Designing a nanobody against nuclear protein SET

The target is nuclear protein SET from the Microgenomates group, possibly a single domain of it: MPLSESEAKVILEKLHVPEDNWINPKIGLRDSPLGGKGMFAKEIIPEGETVIVWGGTPHSLFTEEDVRQGRIRKSSVAAIDEGIYLAGAPDEPREITDYINHSCDSNVWMQNAITLIVRRAIQPDQEVTVDYALFQSDEEWKASWECRCGSSNCRHTITGRDWRLPVVQERYKGHFSPFLNKRIEKITKT

The starting nanobody is: QVQLVESGGGSVQAGGSLRLSCAASGYTLYIDAMAWFRQAPGKGDERVAVIDWDNGSTNYADSVKGRFTISQDNAKNTVYLQMNSLKPEDTALYYCASHEFMGRQGEFQNWGQGTQVTVSS

Here is the predicted structure of the unmutated complex.
Amino acid sequence: MPLSESEAKVILEKLHVPEDNWINPKIGLRDSPLGGKGMFAKEIIPEGETVIVWGGTPHSLFTEEDVRQGRIRKSSVAAIDEGIYLAGAPDEPREITDYINHSCDSNVWMQNAITLIVRRAIQPDQEVTVDYALFQSDEEWKASWECRCGSSNCRHTITGRDWRLPVVQERYKGHFSPFLNKRIEKITKT
Amino acid sequence: QVQLVESGGGSVQAGGSLRLSCAASGYTLYIDAMAWFRQAPGKGDERVAVIDWDNGSTNYADSVKGRFTISQDNAKNTVYLQMNSLKPEDTALYYCASHEFMGRQGEFQNWGQGTQVTVSS
């Protein structure tokens, strides 16, 4: 069942989702050595600085059923709560925020459901990366590509189950999307 | 675990037409582009046509512009290559490929087995 406009508005207000995506003006789109295009710093971006804020309107929110039925622009999809996704519509143009590439030891991580911040200072001309484990929770998904990020702890195979891996949980503790932080707390209770 | 299966290849006289099909199955949810490639005898791979799976936009190799058309049927997870005004130099093994988002942008990750197209003069 698709979300009603009123249901979507409540979710957007609860999570403080702005109408439009925001990208730090220190970032530009370039060809990536990892293949295709990527986001790169034009100047130093210090630890803790905001990189991206995901935005949307009531027409940008989708349920898990909507995603499974392909009613979304796939390159833009991100889970922001249990069963709730932000995405562009299929006919909407790609945005620069669609081009953030994966690293198994990323320099960006989550501050909240929609805000990505610098984990380690990003130098001029360095690629801006996020570990997809921080928000990808579709456990049936396994990437058709092999990760070549070059980190010493590269997982090579990237899946929607990576948030379950102890080494990933330790690396990014508290900096997953909030719904994943909660899942991790439940399985790791002390 | 996406599987791609091509069909529609065969032999045809120069000036003729063929329509290739590529059906995708498995976990197809995250496919965001499909393409046709070809390999002629003694040559490397050539990217013939690409279609954006979400919005239907297309791109073609110069060698086939105006003669070949890529299209999609999202309800069937299928892409087609309509090949018109065929020339002997179009003789090749034609492959379907798919791209998945959240991966390496600009490379295709899944490949079919190929279907032979032979164009005689």

The target site includes a basic patch around R73, K74 and R94, a stretch where acidic D138 and E140 lie near W141, S144 and W145, and a glycine-rich segment from L34 to K37. The nanobody meets it with three loops. CDR1 reaches target R68, D138 and W141, CDR2 faces the basic patch, and CDR3 spans target K74, W145 and L34.

Numbering runs sequentially along each chain and follows no antibody scheme. Each variant makes one or more swaps in the baseline, the best nanobody so far. All structures and changes in binding are computed predictions, with no measurement to confirm them.

Variant 1 swaps N to T at position 110 and ranks higher than the starting design. In CDR3, the asparagine hydrogen bonds to target S144, whereas threonine only grazes it. The contacts do not explain the gain. T110 is carried into the new baseline.

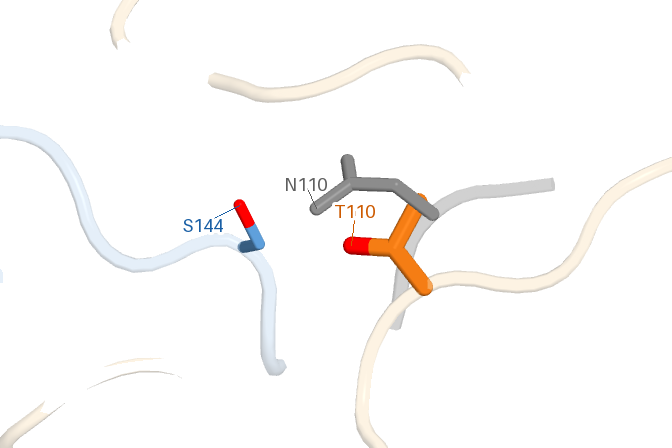
N to T at position 110 beside target S144, with the old side chain in gray, the new one in orange and the target in blue. Dashes in these pictures mark polar contacts in a single prediction; the text counts only contacts that most of the models share.

Variant 2 combines Y to N at position 27, Y to F at position 30 and D to P at position 54, and ranks far lower. In the baseline, both CDR1 tyrosines hydrogen bond to target D138 and lie against W141, while binder D54 forms a salt bridge with target K74. The variant cannot be placed reliably. Losing the hydroxyls or the charge could be responsible, but their effects are not separated.

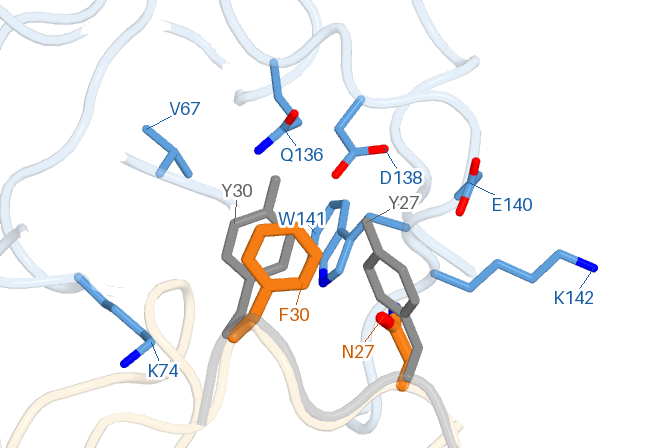
Y to F at position 30 and Y to N at position 27, overlaid on the earlier pose near target D138, E140 and W141.

Variant 3, with F to Y at position 101, G to Q at position 106 and F to Y at position 108, is predicted to bind far worse. Binder F101 rests against target K74, S75 and V77, binder G106 skims target G36, and binder F108 has no consistent partner. All three CDR3 swaps add bulk, so crowding is possible, though there is no dependable model to show it.

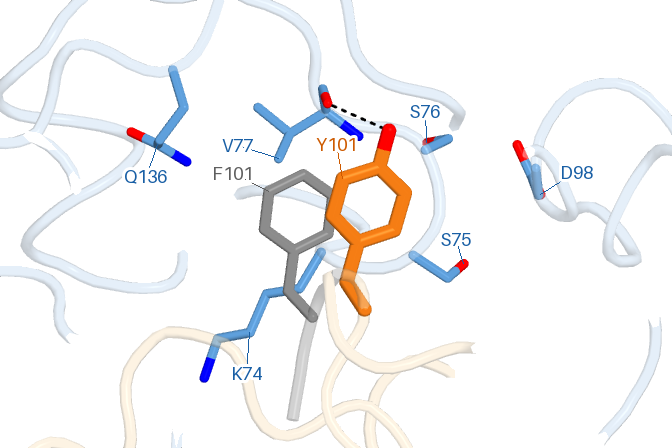
F to Y at position 101, with target K74, S75, V77 and Q136.

Variant 4 swaps L to I at position 29, N to Y at position 55 and G to E at position 103, and ranks far below the baseline. Beforehand, these residues respectively touch target R68, hydrogen bond to the backbone of target P90 and brush target W145. Their new positions are uncertain. Tyrosine and glutamate may be too large here, but no single swap can be blamed.

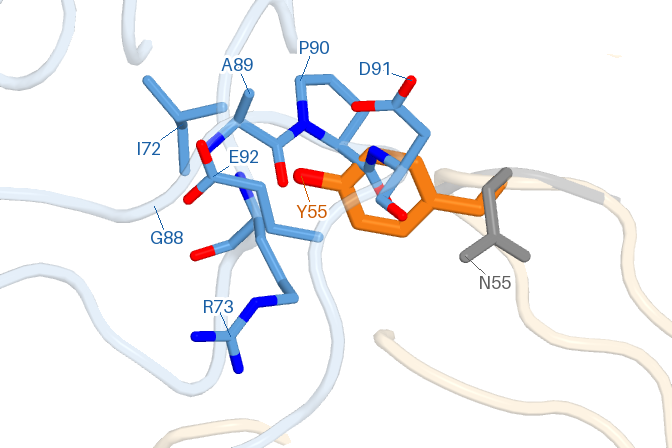
N to Y at position 55, superimposed on the earlier pose beside target P90, D91 and E92.

Variant 5 makes I to L at position 31, E to P at position 107 and Q to E at position 109, and predicted binding is much worse. Binder I31 only just reaches target K74, while in CDR3, E107 lies along target G35 and G36 and Q109 against target S144 and W145. No trustworthy complex emerges. A stiffer backbone or a relocated charge might disturb this part of the loop.

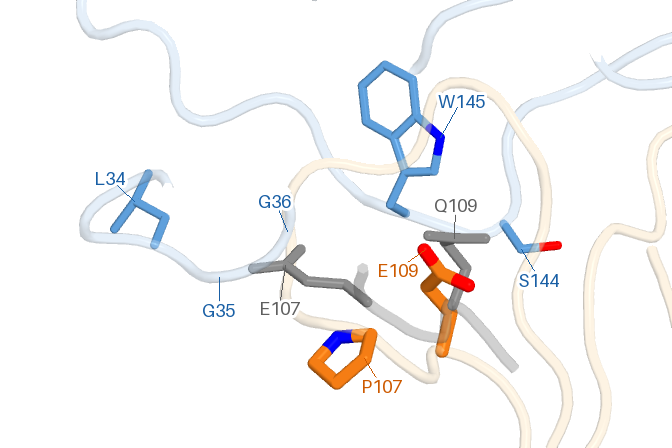
Q to E at position 109 and E to P at position 107, with target G35, G36, S144 and W145.

Variant 6 swaps N to D at position 55 and ranks lower. The CDR2 asparagine hydrogen bonds to the backbone of target P90 and rests on D91, but aspartate keeps only a faint contact with D91. Next door, binder D54 loses its salt bridge to target K74 and its contact with P90. Aspartate lacks the amide's hydrogen bond donor and brings a negative charge near another acid, which probably unsettles the loop.

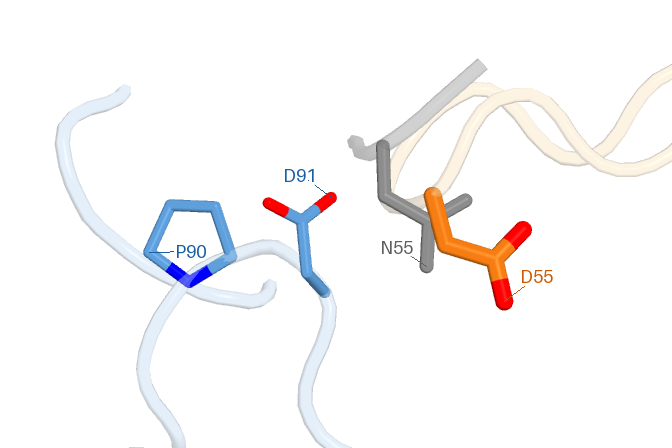
N to D at position 55, beside target P90 and D91.

Variant 7, D to E at position 32, is predicted to bind far worse. This CDR1 aspartate sits against target K74 and forms a salt bridge with target R94. Glutamate preserves the charge, yet yields no reliable binding arrangement. Its extra methylene group may put the carboxylate out of register with the basic patch.

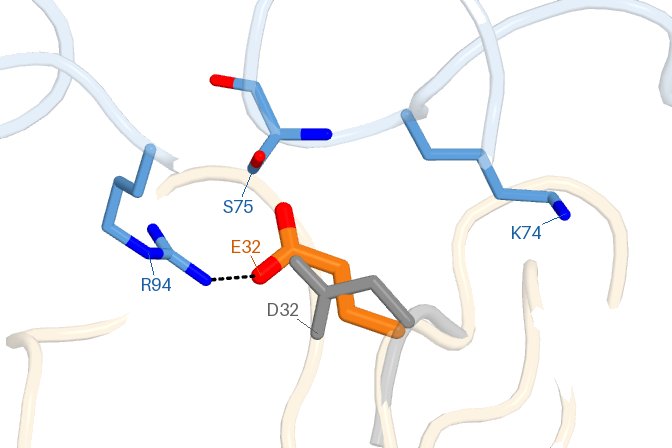
D to E at position 32, with target K74, S75 and R94.

With Y to M at position 30, variant 8 ranks far lower. The tyrosine hydrogen bonds to target D138 and fits against both D138 and W141. Methionine is hydrophobic but has neither a flat ring nor a hydroxyl. The complex becomes uncertain, suggesting that a greasy side chain alone is not enough.

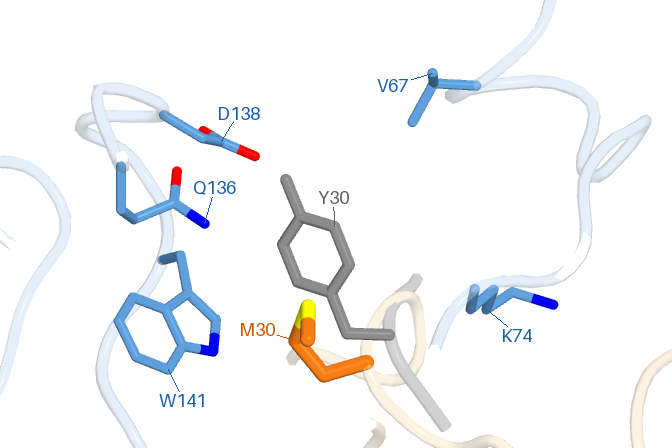
Y to M at position 30, laid over the earlier pose near target Q136, D138 and W141.

Variant 9 swaps Y to S at position 27 and also ranks far lower. This tyrosine contacts target D138, E140 and W141 and hydrogen bonds to D138. The variant has no well-defined placement. Serine retains a hydroxyl, but is probably too short to deliver it to the same spot or cover the same surface.

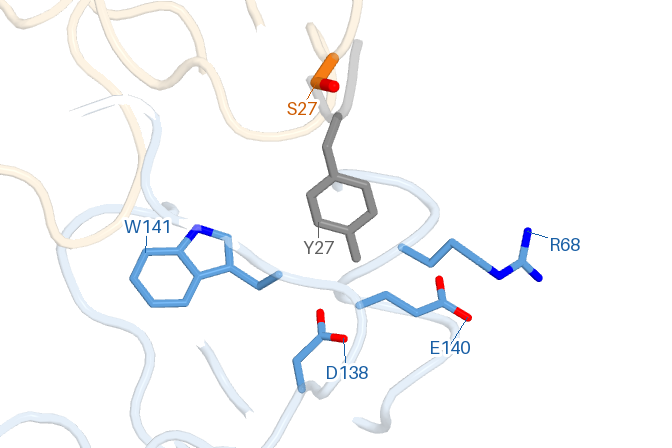
Y to S at position 27, with target R68, D138, E140 and W141.

Variant 10 carries E to P at position 107 alone and is predicted to bind much worse. Glutamate lies across target G35 and G36, whereas the proline variant cannot be positioned with confidence. Proline may lack the reach or bend CDR3 unfavorably. This swap could by itself account for variant 5, although that does not clear the other two.

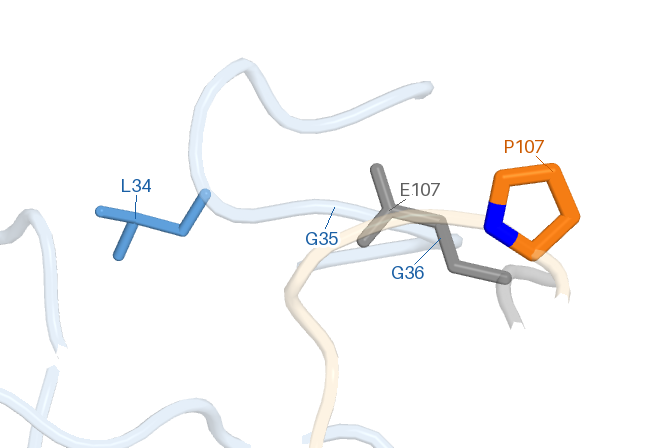
E to P at position 107, beside target L34, G35 and G36.

Variant 11 joins D to Y at position 54, E to L at position 100 and G to S at position 106, and ranks far lower. Binder D54 pairs with target K74, binder E100 hydrogen bonds to target W141, S144 and W145, and binder G106 hardly meets target G36. Removing both carboxylates is a plausible cause, but the swaps are not separated and the new contacts are unresolved.

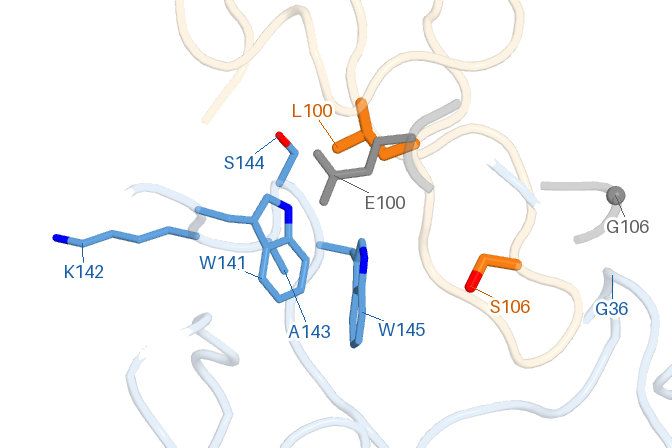
E to L at position 100 and G to S at position 106, overlaid on the earlier pose with target G36, W141, S144 and W145.

Variant 12 swaps F to P at position 101, and predicted binding is worse. Proline still meets target K74 and S75 but no longer reaches V77. Binder L29 gains contact with target V67, while binder E100 loses its close fit to target A143 and S144, and binder E107 to target G35. Proline's constrained backbone may be shifting the rest of CDR3.

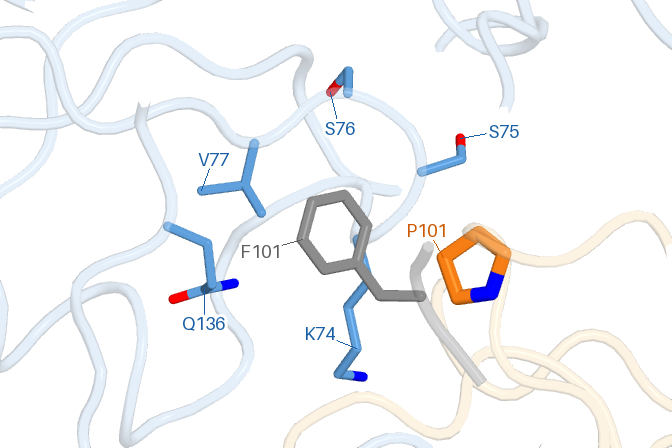
F to P at position 101, with target K74, S75 and V77.

Variant 13 combines L to F at position 29, F to A at position 101 and R to P at position 104, and ranks higher. Where leucine touches only target R68, phenylalanine spreads over V67, R68 and K74, plausibly using the hydrocarbon stems of the basic residues. Alanine keeps the contact with target K74 but gives up S75 and V77. At position 104, the baseline arginine meets target N101 and forms a salt bridge with E127. Proline instead rests on target W145, and its ring is generally a good partner for an aromatic face. Binder E100 loses contact with target A143. The gain belongs to the three swaps together, and all enter the baseline alongside T110.

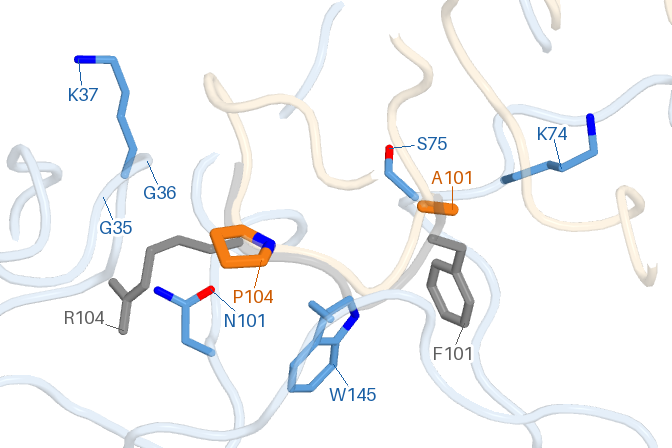
R to P at position 104 and F to A at position 101, with target K74, S75, N101 and W145.

Variant 14, G to S at position 103, ranks below this new baseline. Glycine only brushes target W145, whereas serine hydrogen bonds to it, as does the backbone of binder M102. However, binder E100 loses hydrogen bonds to target W141 and the S144 backbone, and binder Y27 no longer fits closely against target D138. The new bonds apparently do not repay those losses.

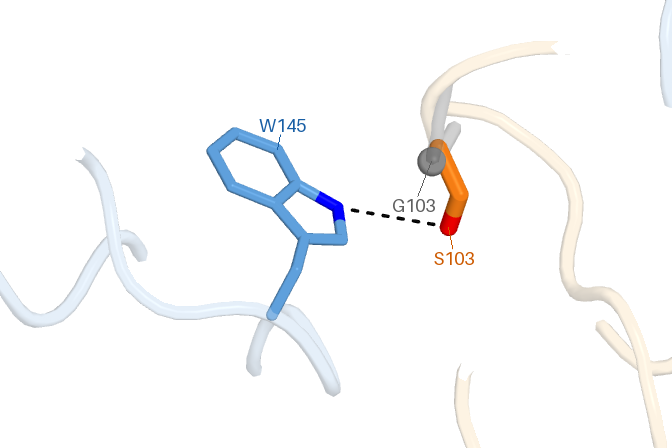
G to S at position 103, beside target W145.

Variant 15 swaps D to N at position 54, A to G at position 101 and P to G at position 104, and is predicted to bind far worse. Neutral asparagine keeps the hydrogen bond to the target K74 backbone but loses the salt bridge. Binder G101 leaves target K74 and scarcely reaches S75. Binder G104 trades target W145 for backbone hydrogen bonds to target K37 and N101. The nanobody shifts, gaining further backbone bonds but breaking the links from binder N55 to target P90 and from binder E100 to target W141. Lost charge and a looser CDR3 may both contribute.

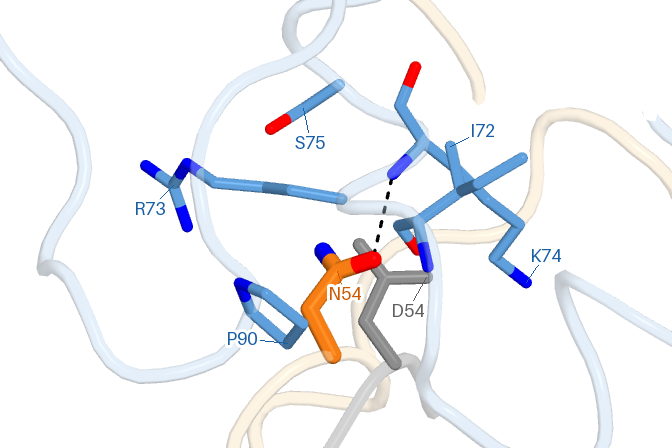
D to N at position 54, with target R73, K74 and P90.

Variant 16 swaps T to N at position 110 and ranks higher. Asparagine turns a glancing contact with target S144 back into a hydrogen bond. Binder Y30 gains a hydrogen bond to target Q136, and binder M102 gains contact with target F135 and a backbone hydrogen bond to W145. Since this reverses variant 1, the preference here may depend on the swaps adopted in between. N110 joins F29, A101 and P104 in the baseline.

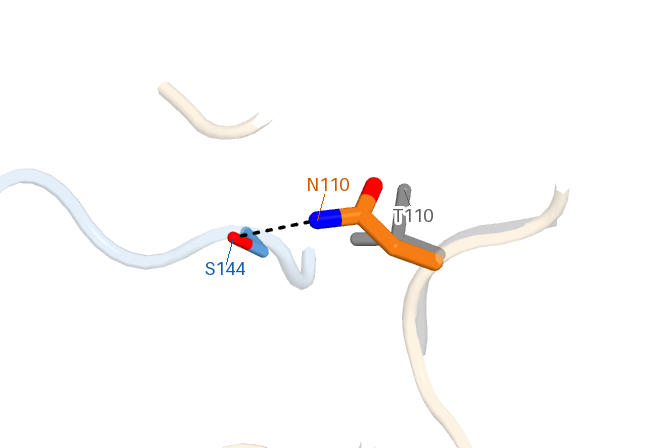
T to N at position 110, beside target S144.

With E to S at position 107, variant 17 ranks far lower. Glutamate covers target G35 and G36 and hydrogen bonds to the G36 backbone, while serine hardly reaches either. Contacts also disappear between binder Y30, A101 and M102 and target Q136, S75 and F135, respectively. Together with the proline result, this suggests that the exposed target backbone suits a long hydrogen bond acceptor.

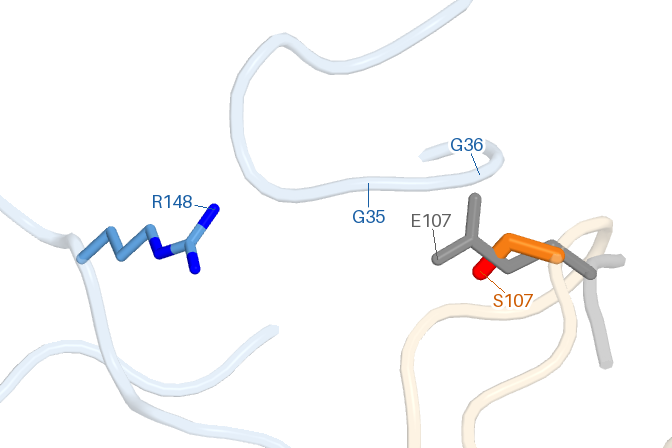
E to S at position 107, with target G35, G36 and R148.

Variant 18 swaps P to G at position 104 and is predicted to bind far worse. Proline nestles against target G35 and W145, whereas glycine only skims target G35, G36, K37 and N101. Binder E107 loses its hydrogen bond to target G36, binder Y30 its bond to target Q136, and binder M102 its contact with target F135. Proline probably supplies both a contact surface and a restraint on loop shape.

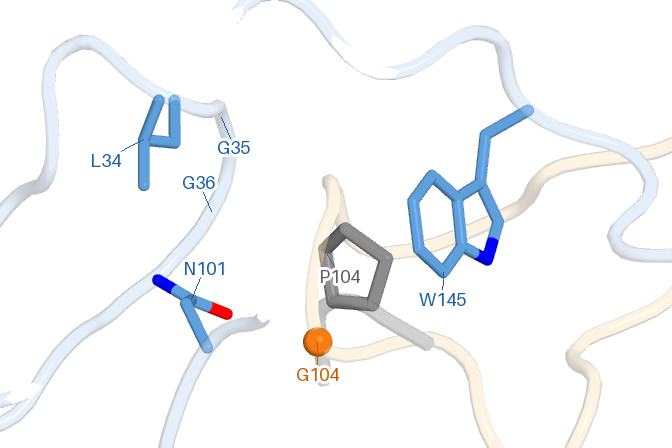
P to G at position 104, with target G35, G36, N101 and W145.

The best design overall is variant 16, which ranks far higher than the start. It differs by L to F at position 29, F to A at position 101 and R to P at position 104, and its interface is modelled with confidence.

Its sequence is: QVQLVESGGGSVQAGGSLRLSCAASGYTFYIDAMAWFRQAPGKGDERVAVIDWDNGSTNYADSVKGRFTISQDNAKNTVYLQMNSLKPEDTALYYCASHEAMGPQGEFQNWGQGTQVTVSS

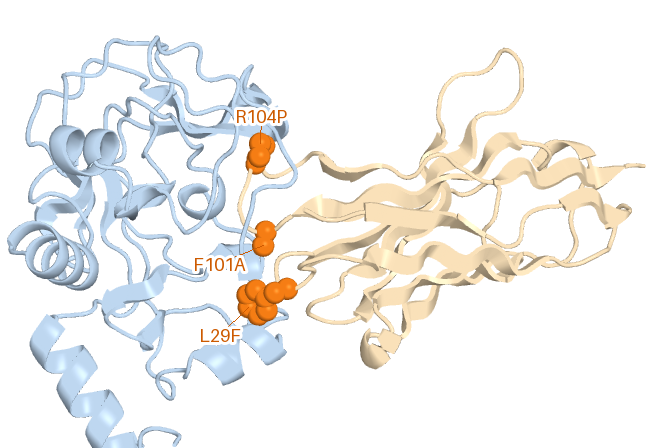
The whole final complex, with the target in pale blue, the nanobody in pale orange and the side chains that differ from the start as orange spheres.

Against this target, the predictions favor tyrosines at binder positions 27 and 30, offering rings to target W141 and hydrogen bonds to target D138. They favor aspartates at binder positions 32 and 54 facing target R94 and K74, with a neutral amide at position 55 for the target P90 backbone. In CDR3, the preferred design uses glutamate at position 100 for target W141 and S144, and glutamate at position 107 for the target G36 backbone. Binder F29, A101 and P104 are favored as a set, and in their company so are glycine at position 103 and asparagine at position 110.

The predictions argue against replacing the CDR1 tyrosines with nonaromatic residues, lengthening the acid at position 32, adding negative charge at position 55 or shortening the side chain at position 107. Backbone stiffness has to be judged position by position: proline is disfavored at binder positions 101 and 107, but strongly preferred to glycine at position 104, where it lies against target W145.